# Reading the interface of a minibinder against a PrtN family protein

The target is a pyocin activator PrtN family protein from Shewanella: MTLPTLPASKSKHEQQNIFALITVAQHLIEVHNSPLLPYLVVAKDYLGYKTDKTAKAKLHDGTIEKLGLVPTSPYLGRKAPVFIKAFDLANYLIQHRNVEISHY

The starting design is a helical minibinder of 88 residues: MEDEEEEEKVIEEIEEIFEEALKIQLVLMRLGLMTEEEVEKRIERYMESFMEERKEYNPRVYEKFYKRFRPDLKEMIRRVMEELDEES

The two are predicted to dock like this:
């Protein structure tokens, strides 16, 4: 199977951005062995919150949603753990590299 | 309480998450960066890992999801591949 070009209807900048996003998303899925990452892991490892207390406060005060991440809990029950989709985190990381892809 | 309706909504949400992960890997496969065997093994591994986390919390939902989608993995791959073809 030869390598297809990225969709020809996209600019080179958009193609590079799409490729970067797919690559980062797959890396996150592989490292965490899941397309769904525990929020507390994301908070510590990618958002820089040093304690669970701080991470939970940022979840509850709306900060995480302001970053463009979508807390999700595909489980039954009030105490279900909260997750972030790897794809959403990848998108956040690409955008917040600030970043050689976006240039203003 | 409408346990069955709520369970089906959770199962559908889980399915959508795995379909998104599969789309990512299928793009990489088309780019020559992943083989079909690697895609199948990775998706299966992610489902098994997801099951381990879930069985402590929602064992009934976990069993329904796995029983429904694990045997259909090749069909899931085929369907998502067709979606990617339509999007390109």
């Amino acid at each position: 199977m030869t390598l297809p070009t990225l969709p020809a209807s996209k600019s080179k900048h958009e193609q590079q951005n799409i490729f970067a996003l797919i690559t980062v998303a797959q890396h996150l899925i592989e490292v965490h062995n899941s397309p769904l990452l525990p929020y507390l892991v994301v908070a510590k490892d990618y958002l820089g919150y040093k304690t669970d207390k701080t991470a939970k406060a940022k979840l509850h005060d709306g900060t995480i949603e302001k970053l463009g991440l979508v807390p999700t809990s595909p489980y039954l029950g009030r105490k279900a753990p909260v997750f972030i989709k790897a794809f959403d985190l990848a998108n956040y990381l690409i955008q917040h590299r600030n970043v050689e892809i976006s240039h203003y | 309480m409408e346990d069955e309706e709520e369970e089906e909504k959770v199962i559908e949400e889980i399915e959508e998450i795995f379909e998104e992960a599969l789309k990512i890997q299928l793009v990489l496969m088309r780019l020559g960066l992943m083989t079909e065997e690697e895609v199948e093994k990775r998706i299966e591994r992610y489902m098994e890992s997801f099951m381990e986390e879930r069985k402590e919390y929602n064992p009934r939902v976990y069993e329904k999801f796995y029983k429904r989608f694990r045997p259909d993995l090749k069909e899931m791959i085929r369907r998502v591949m067709e979606e990617l073809d339509e999007e390109s």

The site runs from a target helix bearing Phe19, Ile22, Gln26 and Glu30, across Asn33, Pro35, Leu36 and nearby Lys85, to a loop displaying Pro74, Tyr75 and Leu76. The binder covers it mainly with its first two helices.

All structures and binding effects here come from computation, not measurement. Each variant is built on the baseline, the best design so far, and compared with it. Swaps are always in the binder, and target residues are labelled as such.

## 1. Ala21Gly, Arg54Lys and Val61Arg

Ala21 rests on target Pro35, Arg54 on target Tyr75, and Val61 on target Leu76. Against the target, these swaps are predicted to make for a far worse binder.

No reliable placement emerges, so the starting design stays. Glycine may loosen the first helix, and arginine may suit the leucine poorly, but these effects cannot be separated.

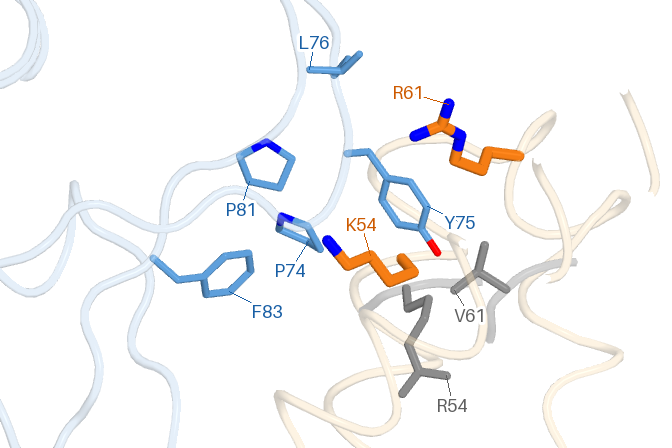
Arg54Lys and Val61Arg near target Tyr75 and Leu76, with old side chains gray, new ones orange and target residues blue. Here and below, any dashes link polar atoms that lie close in one sampled model; the text counts only contacts that most of the models share.

## 2. Glu7Lys, Phe50Tyr and Glu53Lys

Phe50, in the second helix, lies against target Leu36, while Glu7 and Glu53 only graze target Leu76 and Phe83, respectively. Due to these swaps, the modelled interaction is reinforced.

Tyr50 keeps the leucine contact, adds target Tyr75 and hydrogen-bonds to the backbone of target Pro74. Lys7 and Lys53 settle against target Leu76 and Tyr75, although Asn58 draws away from both. The new hydroxyl plausibly anchors the loop, but the lysines may share the credit. All three swaps enter the baseline.

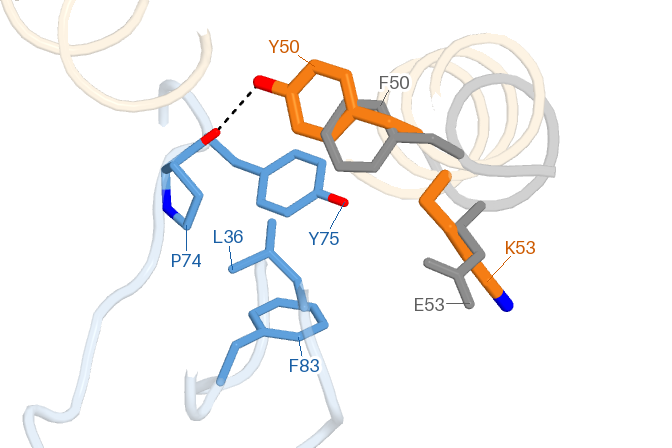
Phe50Tyr and Glu53Lys with target Leu36, Pro74, Tyr75 and Phe83.

## 3. Ile17Val, Lys23Ala and Tyr50Phe

Ile17 touches target Pro35, Leu36, Pro74 and Lys85. Lys23 meets target Leu3, and Tyr50 links target Leu36 to the loop. These swaps are expected to weaken the complex greatly.

The shorter Val17 misses target Pro74, Ala23 has no lasting partner, and Phe50 retains only target Leu36. Losing the hydroxyl probably matters, though two other side chains shrink at the same time.

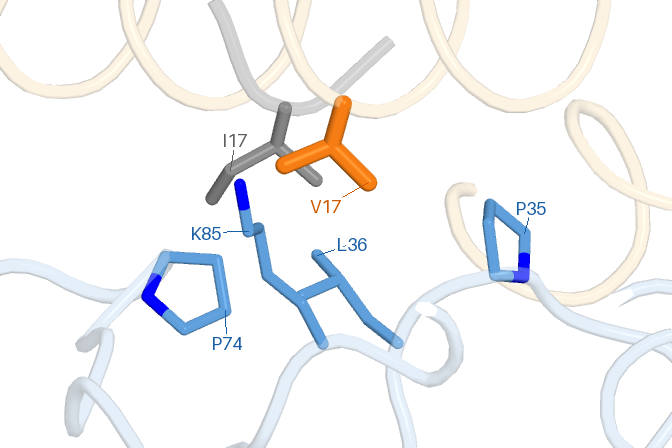
Ile17Val among target Pro35, Leu36, Pro74 and Lys85.

## 4. Tyr46Arg, Arg54Lys and Phe65Asn

Tyr46 hydrogen-bonds to target Gln26 and Glu30 and nestles among target Ile29, Asn33 and Pro35. Arg54 touches target Tyr75 and Leu76, and Phe65 shares that leucine. This variant is predicted to bind much less strongly.

Its position on the target is uncertain. Arginine may be unable to replace a ring that combines packing with hydrogen bonding, and asparagine offers a leucine little nonpolar surface.

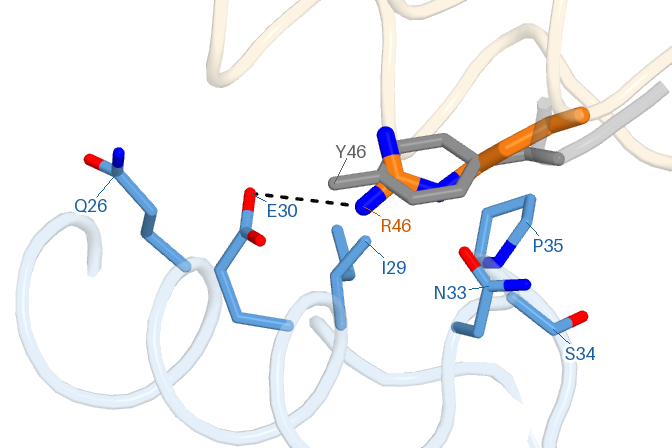
Tyr46Arg with target Gln26, Ile29, Glu30, Asn33 and Pro35.

## 5. Ile14Gln, Leu33Arg and Glu87Asn

Ile14 contacts target Pro74, Leu33 contacts target Phe19, and Glu87 brushes the target's N-terminal tail. The swaps make for a far worse predicted binder.

Gln14 has no stable contact, and Glu6 and Val10 both lose target Leu76. Arg33 still reaches the phenylalanine, and Asn87 stays peripheral. This suggests that a polar residue at position 14 unsettles the first helix against the loop.

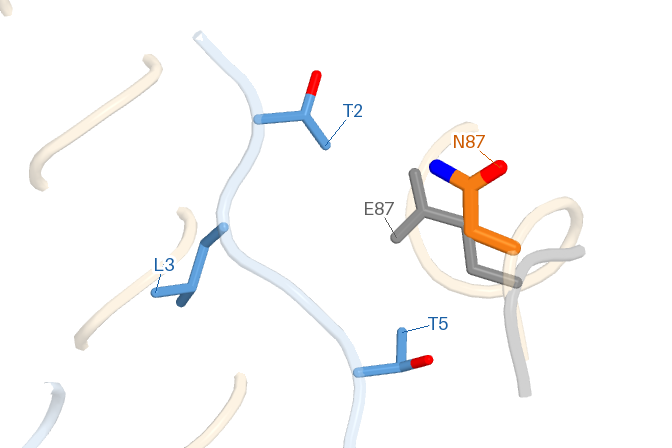
Glu87Asn beside target Thr2, Leu3 and Thr5.

## 6. Glu20Gln, Met34Ile and Ser49Asp

Glu20 forms a salt bridge with target Lys85 and touches target Phe87. Met34 meets target Gln26, and Ser49 skims target Asn33. With these swaps, the computed interaction is essentially undisturbed.

Gln20 keeps only the phenylalanine, Ile34 disengages, and Asp49 remains marginal. A new hydrogen bond from Gln25 to target Gln26 may offset the losses. The salt bridge seems dispensable in this combination, but the swaps are not kept.

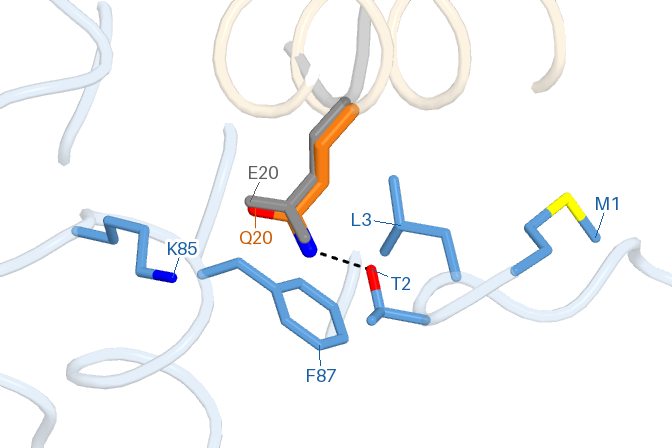
Glu20Gln near target Lys85 and Phe87.

## 7. Arg45Gln and Tyr50His

Arg45 pairs with target Glu30 and hydrogen-bonds to target Asn33, while Tyr50 engages target Leu36, Pro74 and Tyr75. Note that these swaps are expected to weaken the complex sharply.

Gln45 gives up both polar links, and Tyr46 also loses its bond to target Glu30. His50 hydrogen-bonds to target Tyr75 but leaves the leucine and the proline backbone. The second helix appears to lose its hold in two places.

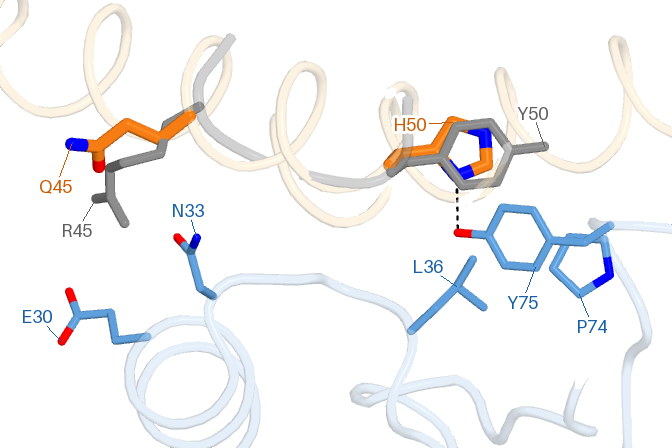
Tyr50His and Arg45Gln with target Glu30, Asn33, Leu36, Pro74 and Tyr75.

## 8. Val10Ile and Glu20Gly

Val10 fits against target Pro74, Tyr75 and Leu76, and Glu20 against target Lys85 and Phe87. This variant is expected to bind less strongly.

Ile10 loses the tyrosine, Glu13 and Ile17 come away from target Pro74, and Gly20 keeps neither former partner. Extra bulk may nudge the loop aside, while glycine may destabilize the helix.

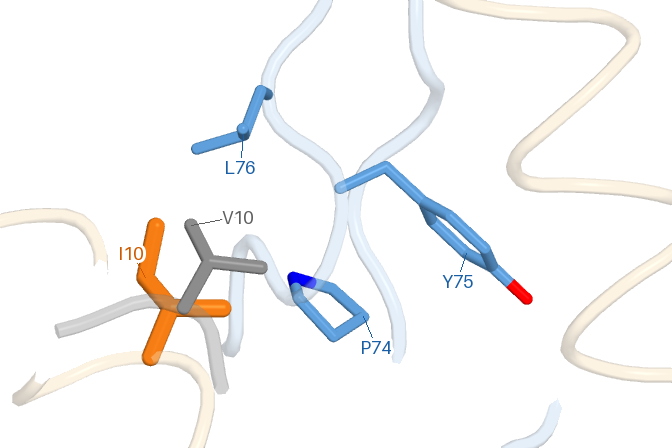
Val10Ile beside target Pro74, Tyr75 and Leu76.

## 9. Lys53Val and Asn58His

Lys53 lies along target Tyr75, and Asn58, in a binder loop, lightly touches target Leu76 and Gly77. Against the target, the pair makes for a worse predicted binder.

Val53 hardly reaches the tyrosine. His58 picks it up, but Val61 loses target Leu76. Short, branched valine may serve both the contact and the helix less well than lysine.

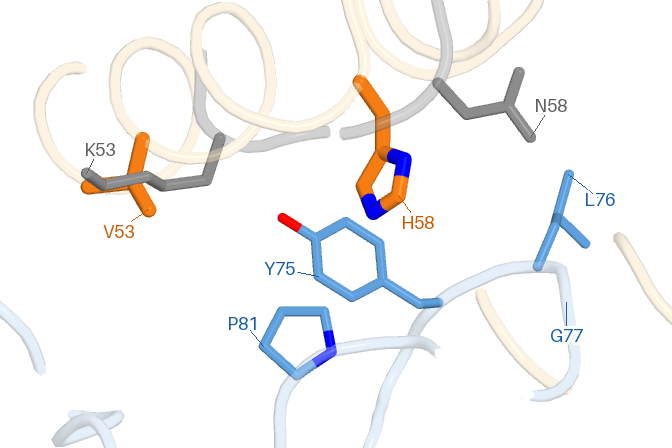
Asn58His and Lys53Val with target Tyr75, Leu76, Gly77 and Pro81.

## 10. Glu20Gln and Arg54Lys

Glu20 pairs with target Lys85, and Arg54 spans target Tyr75 and Leu76. Due to these swaps, the modelled interaction is undermined.

Gln20 lacks the salt bridge, Lys54 holds only the tyrosine, and Val10 loses both loop residues. Since Glu20Gln is tolerated in variant 6, suspicion falls on Lys54, although the accompanying swaps there may mask a cost.

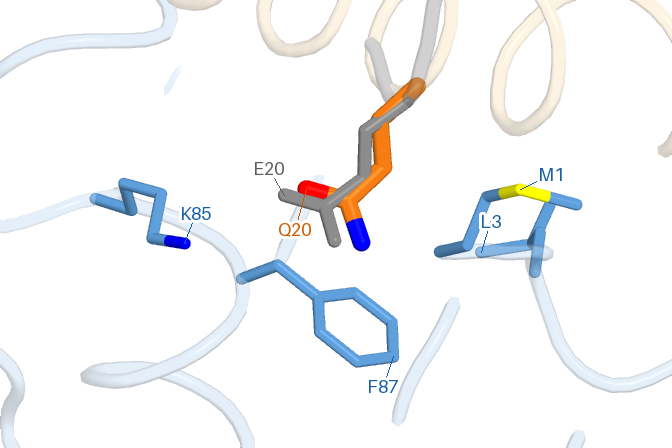
Glu20Gln with target Met1, Leu3, Lys85 and Phe87.

## 11. Val10Arg, Phe18Tyr and Glu20Lys

Val10 sits on the target's Pro74 to Leu76 stretch, Phe18 on target Pro35, and Glu20 opposite target Lys85. These swaps are expected to weaken the complex severely.

Arg10 keeps target Leu76 and bonds to the backbone of target Ser73, but Glu6 and Glu13 lose their loop contacts. Tyr18 retains its proline, while Lys20 replaces the salt bridge with a like charge. Crowding and repulsion could both contribute.

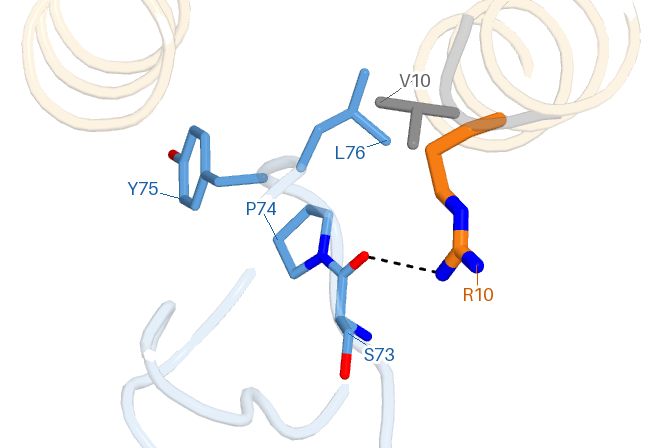
Val10Arg beside target Ser73, Pro74, Tyr75 and Leu76.

## 12. Glu20Asp, Ile24Val and Tyr57Met

Glu20 reaches target Lys85, Ile24 touches target Leu3, Ile22, Gln26 and Phe87, and Tyr57 covers target Tyr75, Ala80, Pro81 and Phe83. This variant is predicted to bind less strongly.

Asp20 keeps the charge but loses the salt bridge. Val24 trades target Phe87 for target Ala25, and Met57 misses target Ala80 and Phe83. The smaller side chains seem to fill the site less completely.

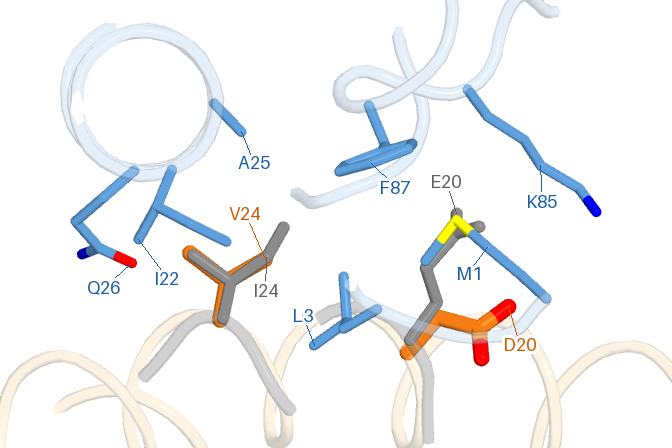
Ile24Val and Glu20Asp with target Ile22, Ala25, Gln26, Lys85 and Phe87.

## 13. Leu33Ile and Leu84Trp

Leu33 rests on target Phe19, and Leu84, in the fourth helix, grazes target Thr5. The swaps are predicted to make for a worse binder.

Ile33 keeps its partner and Trp84 reaches target Leu6, but Ile17 loses target Pro74 and Lys53 loses target Tyr75. Hydrogen bonds also appear elsewhere, so the contacts offer no clear explanation.

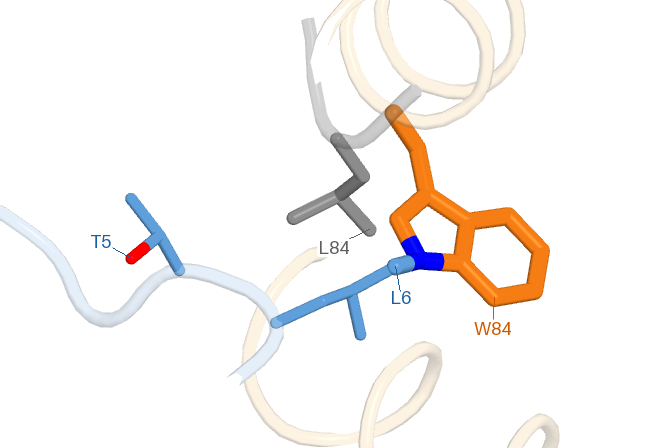
Leu84Trp beside target Thr5 and Leu6.

## 14. Tyr46Phe, Ser49Ala and Phe65Ile

Tyr46 hydrogen-bonds to target Gln26 and Glu30, Ser49 brushes target Asn33, and Phe65 meets target Leu76. Due to these swaps, the computed interaction is badly undermined.

The binder finds no dependable orientation. Phenylalanine cannot make the tyrosine's hydrogen bonds, a plausible cause. However, both variants that alter Tyr46 also alter Phe65, so either position could be responsible.

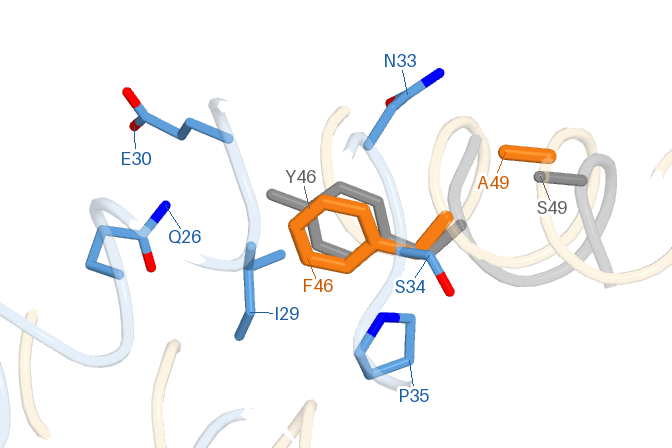
Tyr46Phe and Ser49Ala near target Gln26, Glu30 and Asn33.

## 15. Glu13Lys, Glu20Pro and Ile24Lys

Glu13 hydrogen-bonds to target Thr72, Glu20 pairs with target Lys85, and Ile24 occupies a patch including target Ile22 and Phe87. These swaps are expected to weaken the complex greatly.

The arrangement is too uncertain to assign contacts. Proline probably disrupts the first helix, and Lys24 would bring charge into largely nonpolar surroundings.

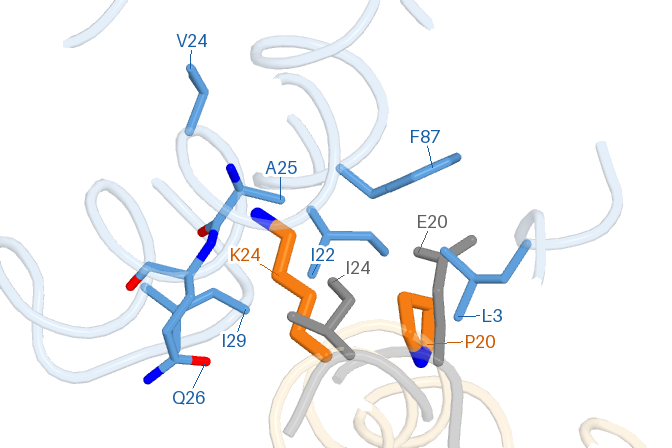
Ile24Lys and Glu20Pro, overlaid on the baseline's pose, near target Ile22, Gln26 and Phe87.

## 16. Arg54Ala and Glu87Leu

Arg54 lies across target Tyr75 and Leu76, while Glu87 skims target Thr2, Leu3 and Thr5. This variant is predicted to bind more strongly.

Ala54 still touches the tyrosine, Leu87 has no persistent contact, and Ser49 gains a hydrogen bond to the backbone of target Asn33, though Val10 loses target Pro74. The contacts alone do not explain the gain. Alanine may favor the helix or ease crowding in a way lysine cannot, but neither swap is tested alone. Both join the baseline.

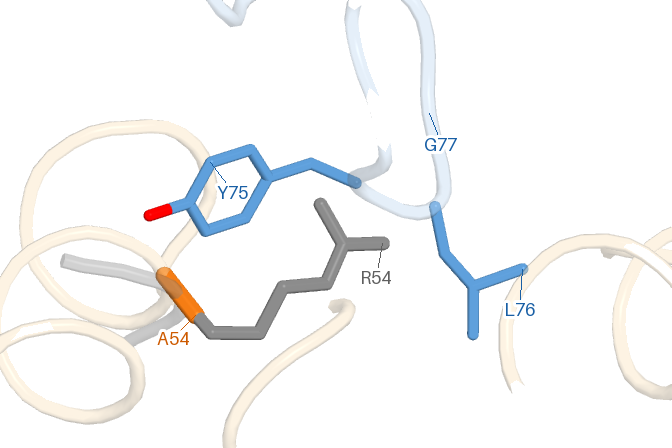
Arg54Ala beside target Tyr75, Leu76 and Gly77.

## 17. Val10Arg, Glu38Gln and Ile43Ala

Val10 now touches target Tyr75 and Leu76, whereas Glu38 and Ile43 have no regular target partner. The swaps make for a far worse predicted binder.

Arg10 again bonds to the backbone of target Ser73, while Glu6 loses target Leu76 and Glu13 loses target Thr72 and Pro74. Gln38 and Ala43 remain uninvolved. Arginine likely displaces its neighbors, though Ala43 could also loosen the binder's fold.

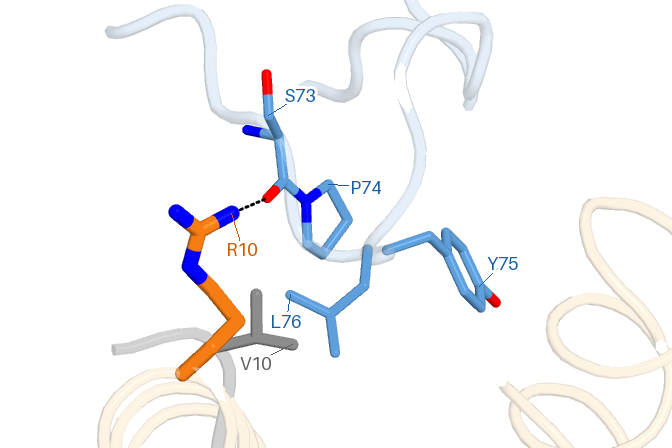
Val10Arg with target Ser73 through Leu76.

## 18. Val10Arg and Ile24Leu

Val10 contacts target Tyr75 and Leu76, and Ile24 contacts target Ile22, Gln26 and Phe87. Due to these swaps, the modelled interaction is strongly undermined.

Leu24 exchanges target Phe87 for target Ala25. Arg10 makes the same backbone bond, with the same losses at Glu6 and Glu13. This recurrence in different combinations suggests that the new bond cannot repay the disturbance around it.

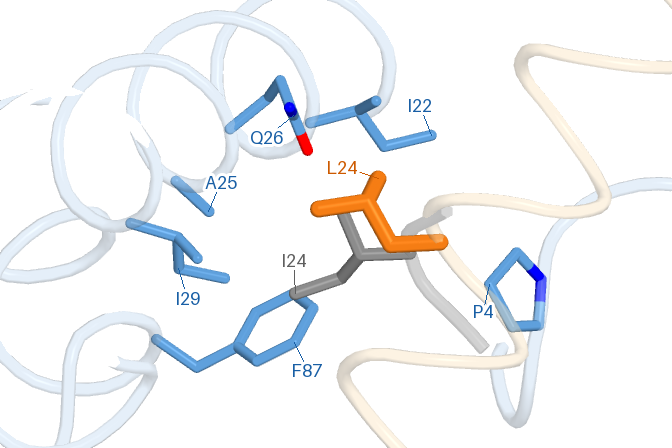
Ile24Leu among target Ile22, Ala25, Gln26 and Phe87.

## 19. Phe18Tyr and Ser49Asn

Phe18 rests on target Pro35, and Ser49 hydrogen-bonds to the backbone of target Asn33. These swaps are expected to weaken the complex.

Tyr18 keeps the proline, but Asn49 loses the bond. Glu13 and Ile17 slip off target Pro74 as Tyr50 gains packing there, and Ile24 loses target Ile22. Either larger side chain might shift how the helices sit.

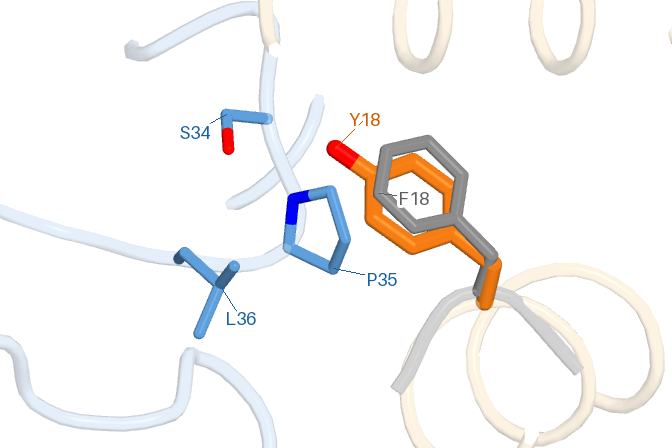
Phe18Tyr beside target Ser34, Pro35 and Leu36.

## The final design and what the target wants

Variant 16 is the best overall, carrying Glu7Lys, Phe50Tyr, Glu53Lys, Arg54Ala and Glu87Leu. It is predicted to bind far better than the start, with a confidently modelled interface.

Its sequence is: MEDEEEKEKVIEEIEEIFEEALKIQLVLMRLGLMTEEEVEKRIERYMESYMEKAKEYNPRVYEKFYKRFRPDLKEMIRRVMEELDELS

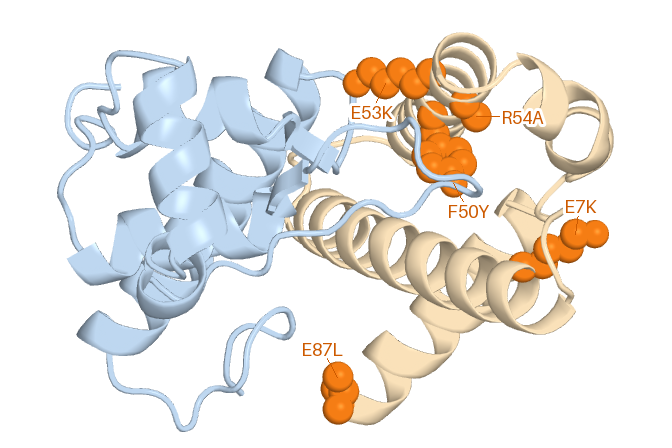
The final complex, with the target pale blue, the binder pale orange and side chains that differ from the start as orange spheres.

The predictions favor close packing around the target's Pro74 to Leu76 loop. The binder supplies a compact Val10, nonpolar Ile14 and Ile17, aromatic Tyr57 and Phe65, and Tyr50, which both packs and bonds to the target backbone. Lysines at 7 and 53 and alanine at 54 belong to the favored combinations, though none is tested alone.

Around target Gln26, Glu30 and Asn33, the favored designs retain polar partners: Arg42 and Arg45 for salt bridges, and Tyr46 and Ser49 for hydrogen bonds. Nonpolar Ile24, Leu28, Leu31 and Leu33 cover target Ile22 and Phe19, while Phe18 and Ala21 meet target Pro35. Glutamate at binder position 20 suits target Lys85, although glutamine is tolerated in one combination.

The predictions most consistently disfavor arginine at binder position 10 and lysine at 54, always among other swaps. They also argue against glycine or proline within the first helix, polar replacements at 14 or 24, and giving up the tyrosine at 46 or 50.